The target was the bifunctional transcriptional activator/DNA repair enzyme AdaA from Paenibacillaceae, or possibly one domain of it. Its site was largely helical, with one patch rich in alanines and another where charged side chains lay beside hydrophobic ones.

Target sequence: MDTELFDKVYESIVNRQPTYDGIYYTGVKTTKIVCRPSCRARTPKRENITLYPNLKSAIRDGFRPCKRCKPETPGTLNPDAMLAAQVDAIISANYTSALTLSSLADQLAISPYHLQRTYKRVTDRTPIERLHQVRLKEAKFLLADRKLTISGIALSVGYKHASHFAVWFREQTGLSPTAYRAAIQSNAESRTD

The starting minibinder, 63 residues long, met this surface with two helices: MEKLKEIVRELIPKVLILMEKIEKAKEKAGKKGNFEKYFRLRKIHKIAANTYIFLNKIYIKLQ

The two are predicted to dock like this:
Amino acid sequence: MDTELFDKVYESIVNRQPTYDGIYYTGVKTTKIVCRPSCRARTPKRENITLYPNLKSAIRDGFRPCKRCKPETPGTLNPDAMLAAQVDAIISANYTSALTLSSLADQLAISPYHLQRTYKRVTDRTPIERLHQVRLKEAKFLLADRKLTISGIALSVGYKHASHFAVWFREQTGLSPTAYRAAIQSNAESRTD
Amino acid sequence: MEKLKEIVRELIPKVLILMEKIEKAKEKAGKKGNFEKYFRLRKIHKIAANTYIFLNKIYIKLQ
């Protein structure tokens, strides 16, 4: 495993993130226990872990499954973590176009109810809240570029009409897009001075 | 079949790392005001995200 991939999986272990659950397994050398990356029982030091691409390999090397996170149990966050990661990838690829709970669920061949409940359990947010977060982050970055029109920014974050974007942006930030742009400009001039 | 599944399983997390690196580079470009680079990296990030989606579809079909 290359160093960058190891570092990324280790960061998810420290932060209890389910990103790599079912993809990698954490062999803790000091205890000879194998955990899922999101295991809450401990935060091993990076020099004390071996990452395995499957549970059988860890067991073959003499690690036993953790009794707290139960990485051997079917359904131990593997399907739910995969679902959440797939939702995030779909949002990342498609946030500039119309994206609804129903269209997400259709792409994943599950009901909208199941999708929303599972995603919220894993990520503590709904898929639509995540979409708004992604669009808002993008809009804030684009507003810093004075060459871009408000209507151009609206289109590039998935709004057909600048007026709808402005209402939504004010709901999210408390400021119109124009006022937000002015505030960024005022801050930048103060900081340079 | 097992070998094919292992190959795809190894690729999935590498694409996740690639997506994160592209996102960080895109954010850096945006903070520096280099929006030409920002939009180029946004397109690359979208391609990487679609690659992740397709790898997961392949993995599911190999089950």

All structures described here, and every gain, loss or lack of change in binding, were computed rather than measured. Each mutant was compared with the parent sequence, meaning the best design up to that point, and only improvements were carried forward.

Y52T made predicted binding weaker. In the binder's second helix, Y52 had rested on target A85 and A89, whereas threonine only grazed A89. The binder shifted, gaining a contact with target M82 but loosening its hold on F141 and L148. The small side chain probably could not cover the alanines as the ring had.

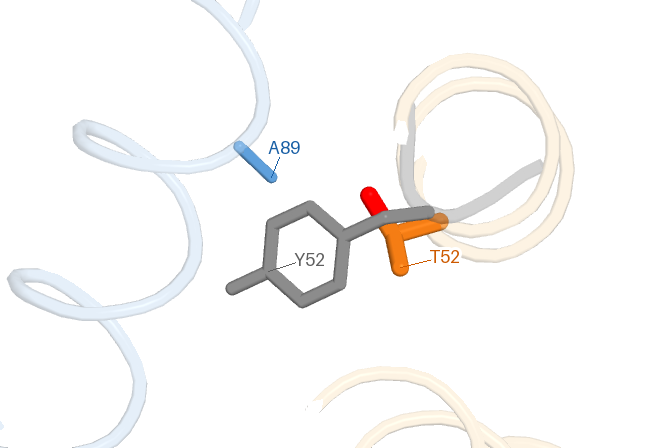
Y52T beside target A89, with the old binder laid onto the new pose, the old side chain gray, the new one orange and the target's residues blue. The close-ups each come from a single predicted structure, whose polar contacts are dashed; the text follows the consensus of the predictions, so the two can differ.

With Y38P/Y59K, the binder's predicted affinity fell sharply. Both edits lay in the second helix, where Y38 had hydrogen-bonded to target E138 and lain against E138, F141 and L142, while Y59 had only brushed target M82. The mutant could not be placed reliably on the target. Proline removes the ring and tends to break helices, making it the likelier cause, although the edits were not tested separately.

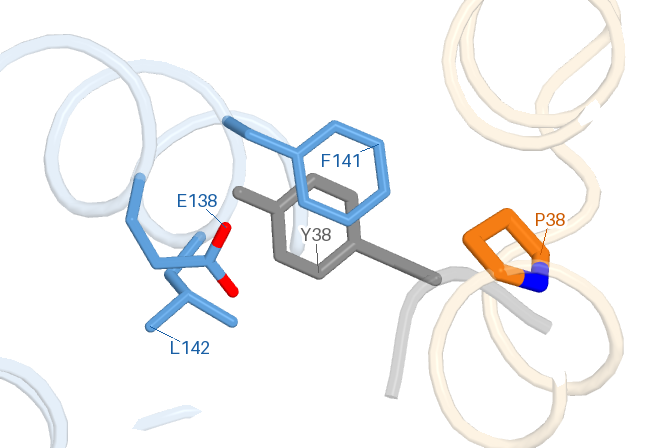
Y38P with target E138, F141 and L142.

In terms of modelled binding, Y52I was a step backward from the parent sequence. Isoleucine touched target Q86 and A89, where tyrosine had covered A85 and A89. The binder again moved, its I12 reaching target M82 while its F39 left L148 and its I53 left A89. Hydrophobicity alone seemed insufficient here, since neither β-branched residue had made up for the flat ring.

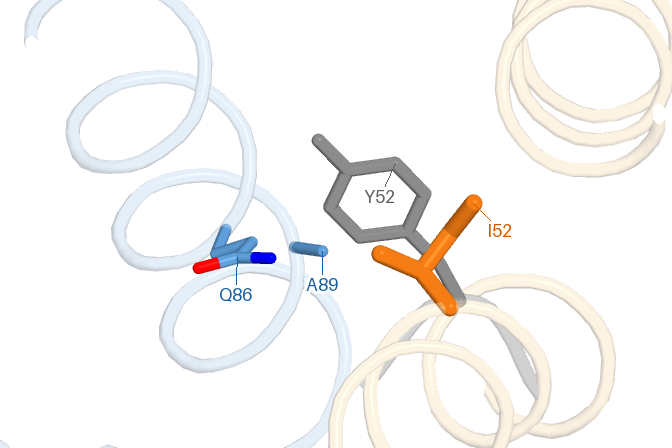
Y52I with target Q86 and A89, the old binder superimposed on the new pose.

Compared with the parent sequence, the binder carrying F39L showed essentially no change in predicted affinity. F39, in the second helix, had leaned on target L142 and L148, while leucine scarcely reached L142 and the pose shifted. Those aromatic contacts apparently added little, and the parent was kept.

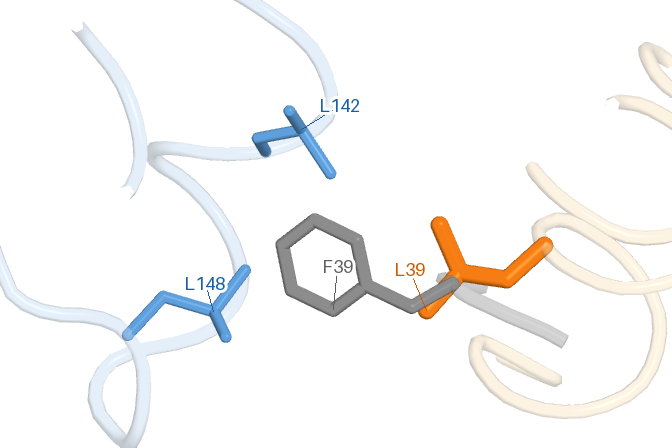
F39L with target L142 and L148.

N56D weakened computed binding. The asparagine, late in the second helix, had rested against target Q86, and aspartate formed a hydrogen bond to the same residue. That bond may not have repaid the cost of drawing a charged carboxylate partly out of water beside a neutral partner.

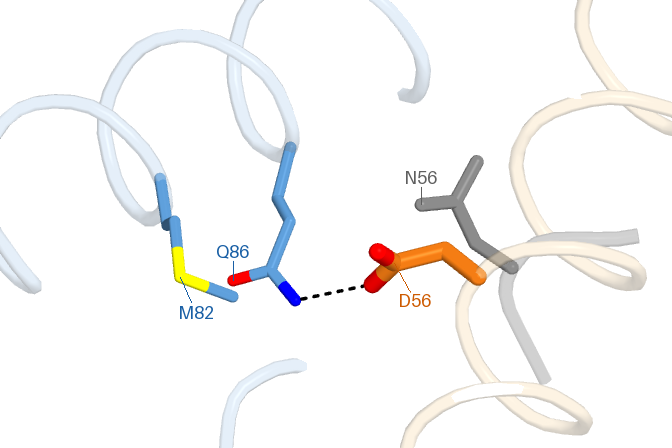
N56D with target M82 and Q86.

When the binder was modified by N50Q, its expected affinity held about steady. Both amides made only glancing contact with target A93 from the second helix, so the extra methylene apparently found nothing to engage. The edit was not retained.

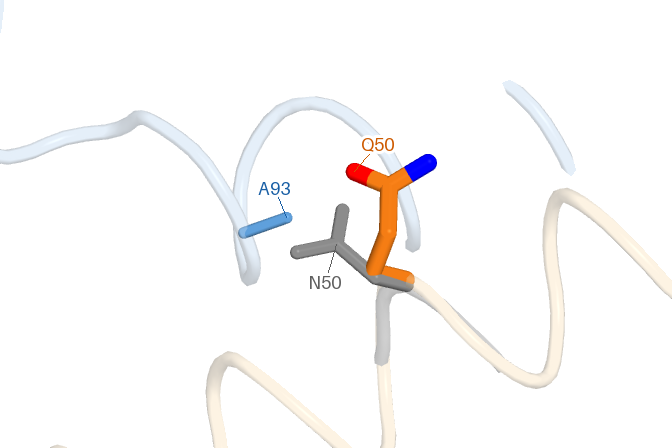
N50Q near target A93, the old binder overlaid on the new pose.

For predicted binding, R42L was a setback relative to the parent sequence. From the second helix, arginine had lain along target E138, formed a salt bridge with it and hydrogen-bonded to the backbone of target S156. Leucine, which can make neither polar interaction, merely skimmed target Y95 and E138. The pose changed and binder K46 and A49 lost contact with target A93, suggesting that arginine had also helped to position the helix.

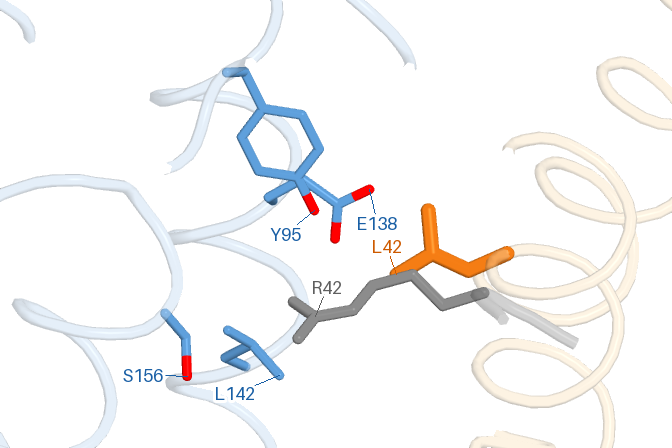
R42L with target Y95, E138, L142 and S156.

Relative to the parent sequence, the E27D mutant showed a gain in predicted affinity. In the first helix, glutamate had formed a salt bridge with target K137 and pressed against both K137 and F141. Aspartate kept the bridge and the F141 contact, while binder F39 lost touch with target L148. These contacts did not explain the gain, though a shorter side chain may give up less freedom in forming an ion pair. E27D entered the parent sequence.

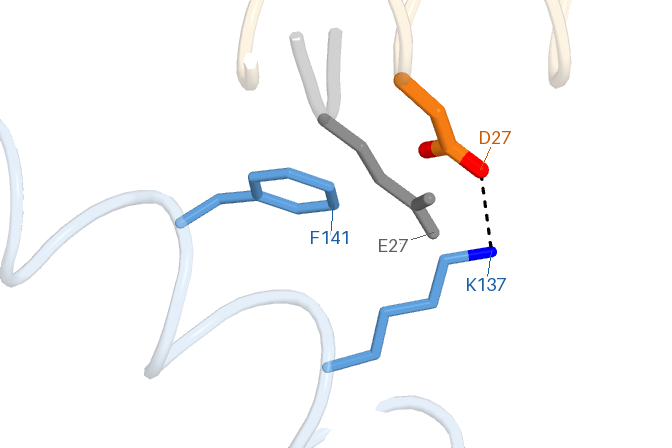
E27D with target K137 and F141.

D27V made modelled binding weaker. Valine still met target F141 but could not pair with K137, and binder E23 lost its own bridge to that lysine. Elsewhere, contacts with target L142 and S156 were gained and others with A89 and A144 lost. The position appeared to need negative charge as well as compactness.

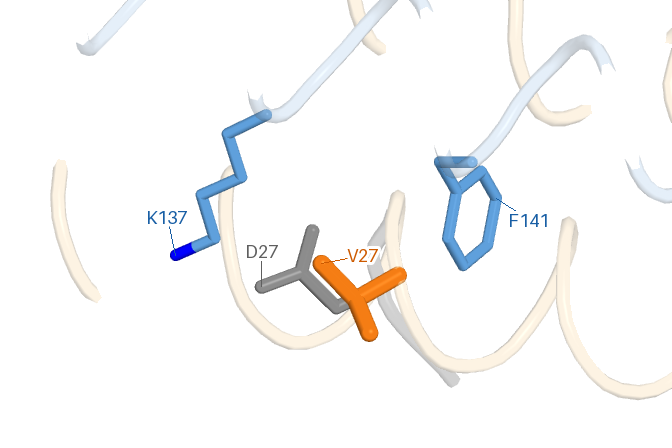
D27V with target K137 and F141.

With N56S, the binder's computed affinity rose. Serine kept asparagine's close contact with target Q86 and added a hydrogen bond to it. Binder R9 also settled against target G75 and L77, bonding to the G75 backbone. Since aspartate had also bonded to Q86, the advantage plausibly lay in doing so with a small, uncharged group. This mutant became the parent sequence.

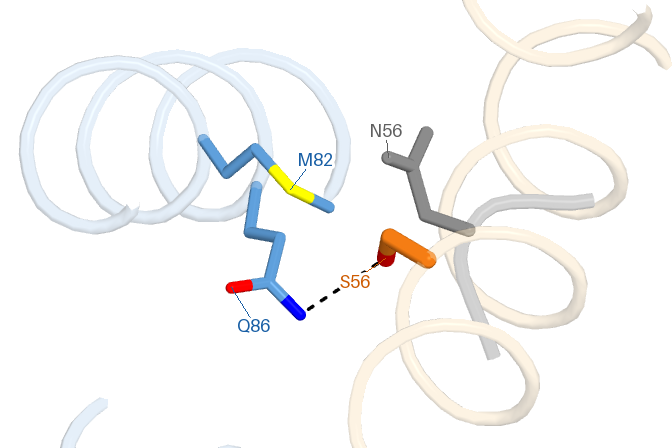
N56S with target M82 and Q86.

In terms of predicted binding, A49G was a large step backward. The methyl group of A49, midway along the second helix, had sat against target A89, which glycine hardly reached. Binder Y59 also lost a hydrogen bond to the backbone of target L77. Glycine probably both left a gap in a close fit and made the helix less stable.

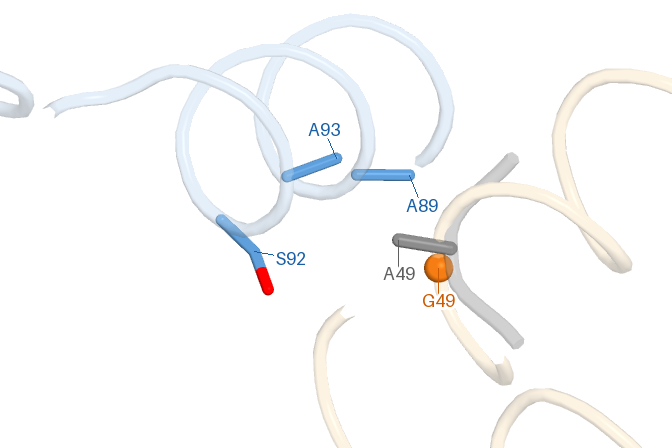
A49G with target A89, S92 and A93.

Against the parent sequence, the binder carrying K31Y/I60Q showed higher predicted affinity. In the first helix, tyrosine lay on target F141 as lysine had. Near the end of the second, isoleucine had scarcely met target Q86, whereas glutamine hydrogen-bonded to it and rested on M82. Binder S56 gained contact with target M82, and binder K57 bonded to the backbone of Q107, while the bonds to the target backbone at G75 and L77 disappeared. Either the aromatic pairing or the new polar contacts could have been responsible, and both edits were carried forward.

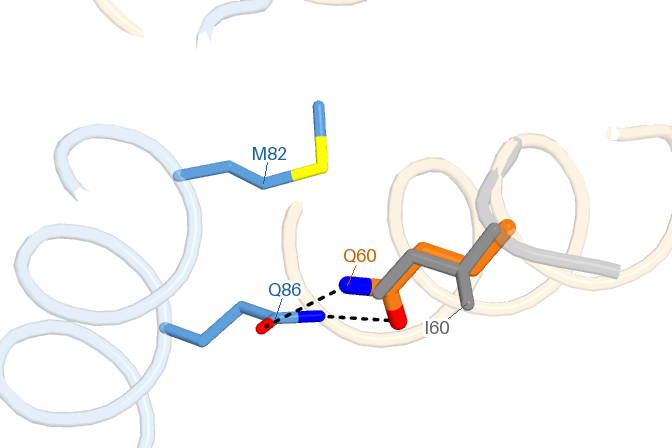
I60Q with target M82 and Q86.

Y59F made expected binding little different. Phenylalanine covered target L77 and M82 from the second helix just as tyrosine had, implying that the hydroxyl was dispensable in this background. The parent sequence kept its tyrosine.

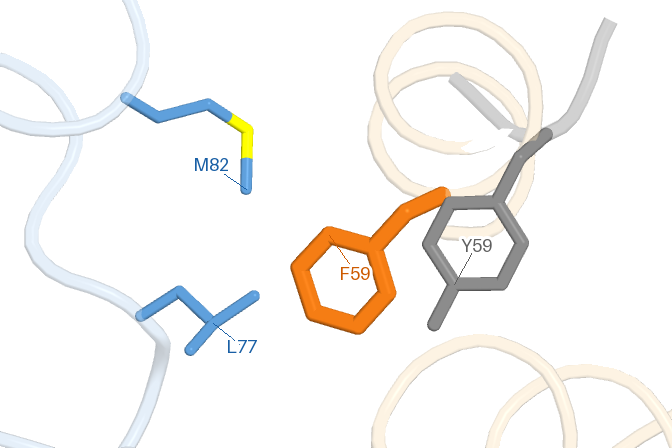
Y59F with target L77 and M82.

When M19Q/E23H was introduced into the first helix, predicted affinity fell. Methionine had rested on target A89, but glutamine found no lasting partner, and histidine replaced the salt bridge to target K137 with a faint touch. Binder K26 gained a bridge to target E138 and binder R42 a hydrogen bond to Y95, while binder Y38 lost its packing against E138. The lost nonpolar contact, the lost charge or both may have mattered.

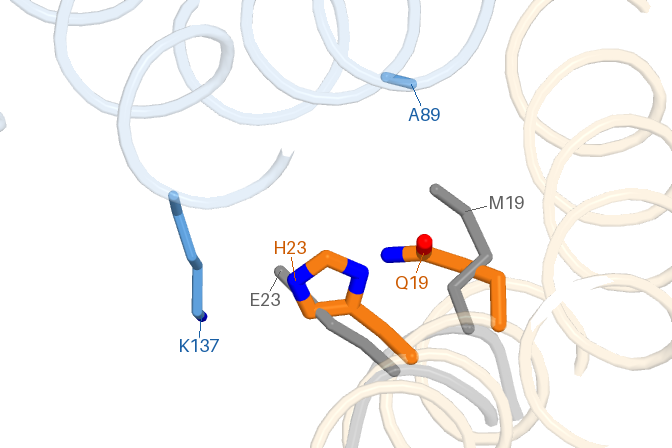
M19Q/E23H with target A89 and K137.

For modelled binding, A49E/I53K was a major loss relative to the parent sequence. In the second helix, A49 had fitted against target A89, and I53 against A89 and I90. No dependable bound arrangement emerged for the mutant. Long, charged side chains probably suited this close, nonpolar patch poorly, although neither edit could be blamed alone.

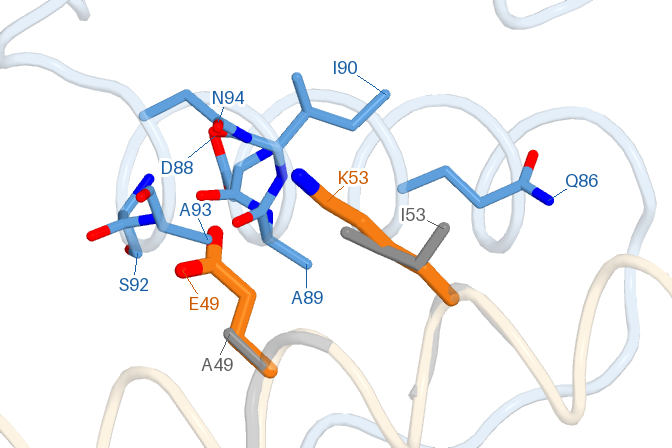
A49E/I53K laid onto the earlier design's pose, with target residues including Q86, A89, I90 and A93.

The best design overall combined E27D/K31Y/N56S/I60Q. It was predicted to bind far better than the starting design, and its interface was modelled with confidence.

Final sequence: MEKLKEIVRELIPKVLILMEKIEKAKDKAGYKGNFEKYFRLRKIHKIAANTYIFLSKIYQKLQ

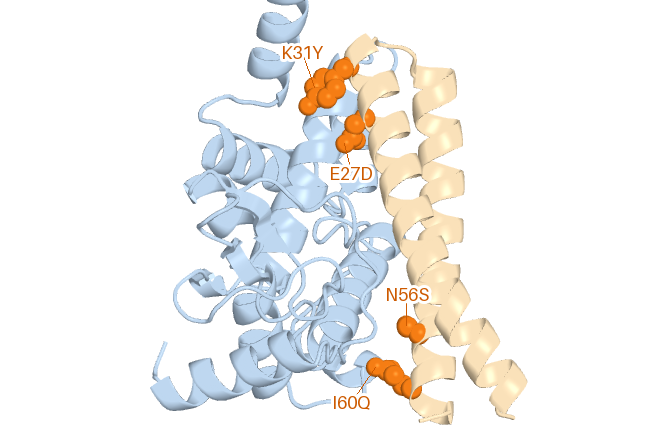
The whole final complex, with the target pale blue, the binder pale orange and the side chains that differ from the start as orange spheres.

The predictions favored a binder that matched each part of the site in kind. Over target A85, A89 and I90, they favored close nonpolar packing, with alanine at binder position 49, tyrosine at 52 and, on the evidence of paired edits only, isoleucine at 53 and methionine at 19. Beside target Q86, they favored neutral hydrogen-bonding groups, namely serine at 56 and possibly glutamine at 60. Around target K137, E138 and F141, they favored complementary charges, with aspartate at 27, arginine at 42 and perhaps glutamate at 23, flanked by tyrosines at 38 and 31 whose separate contributions remained uncertain.

Binder positions 39, 50 and 59 tolerated conservative edits. The changes to avoid, by these predictions, were β-branched residues at 52, a carboxylate at 56, hydrophobic replacements for the charges at 27 and 42, glycine at 49 and, probably, proline at 38 or charged side chains facing the target's alanine patch.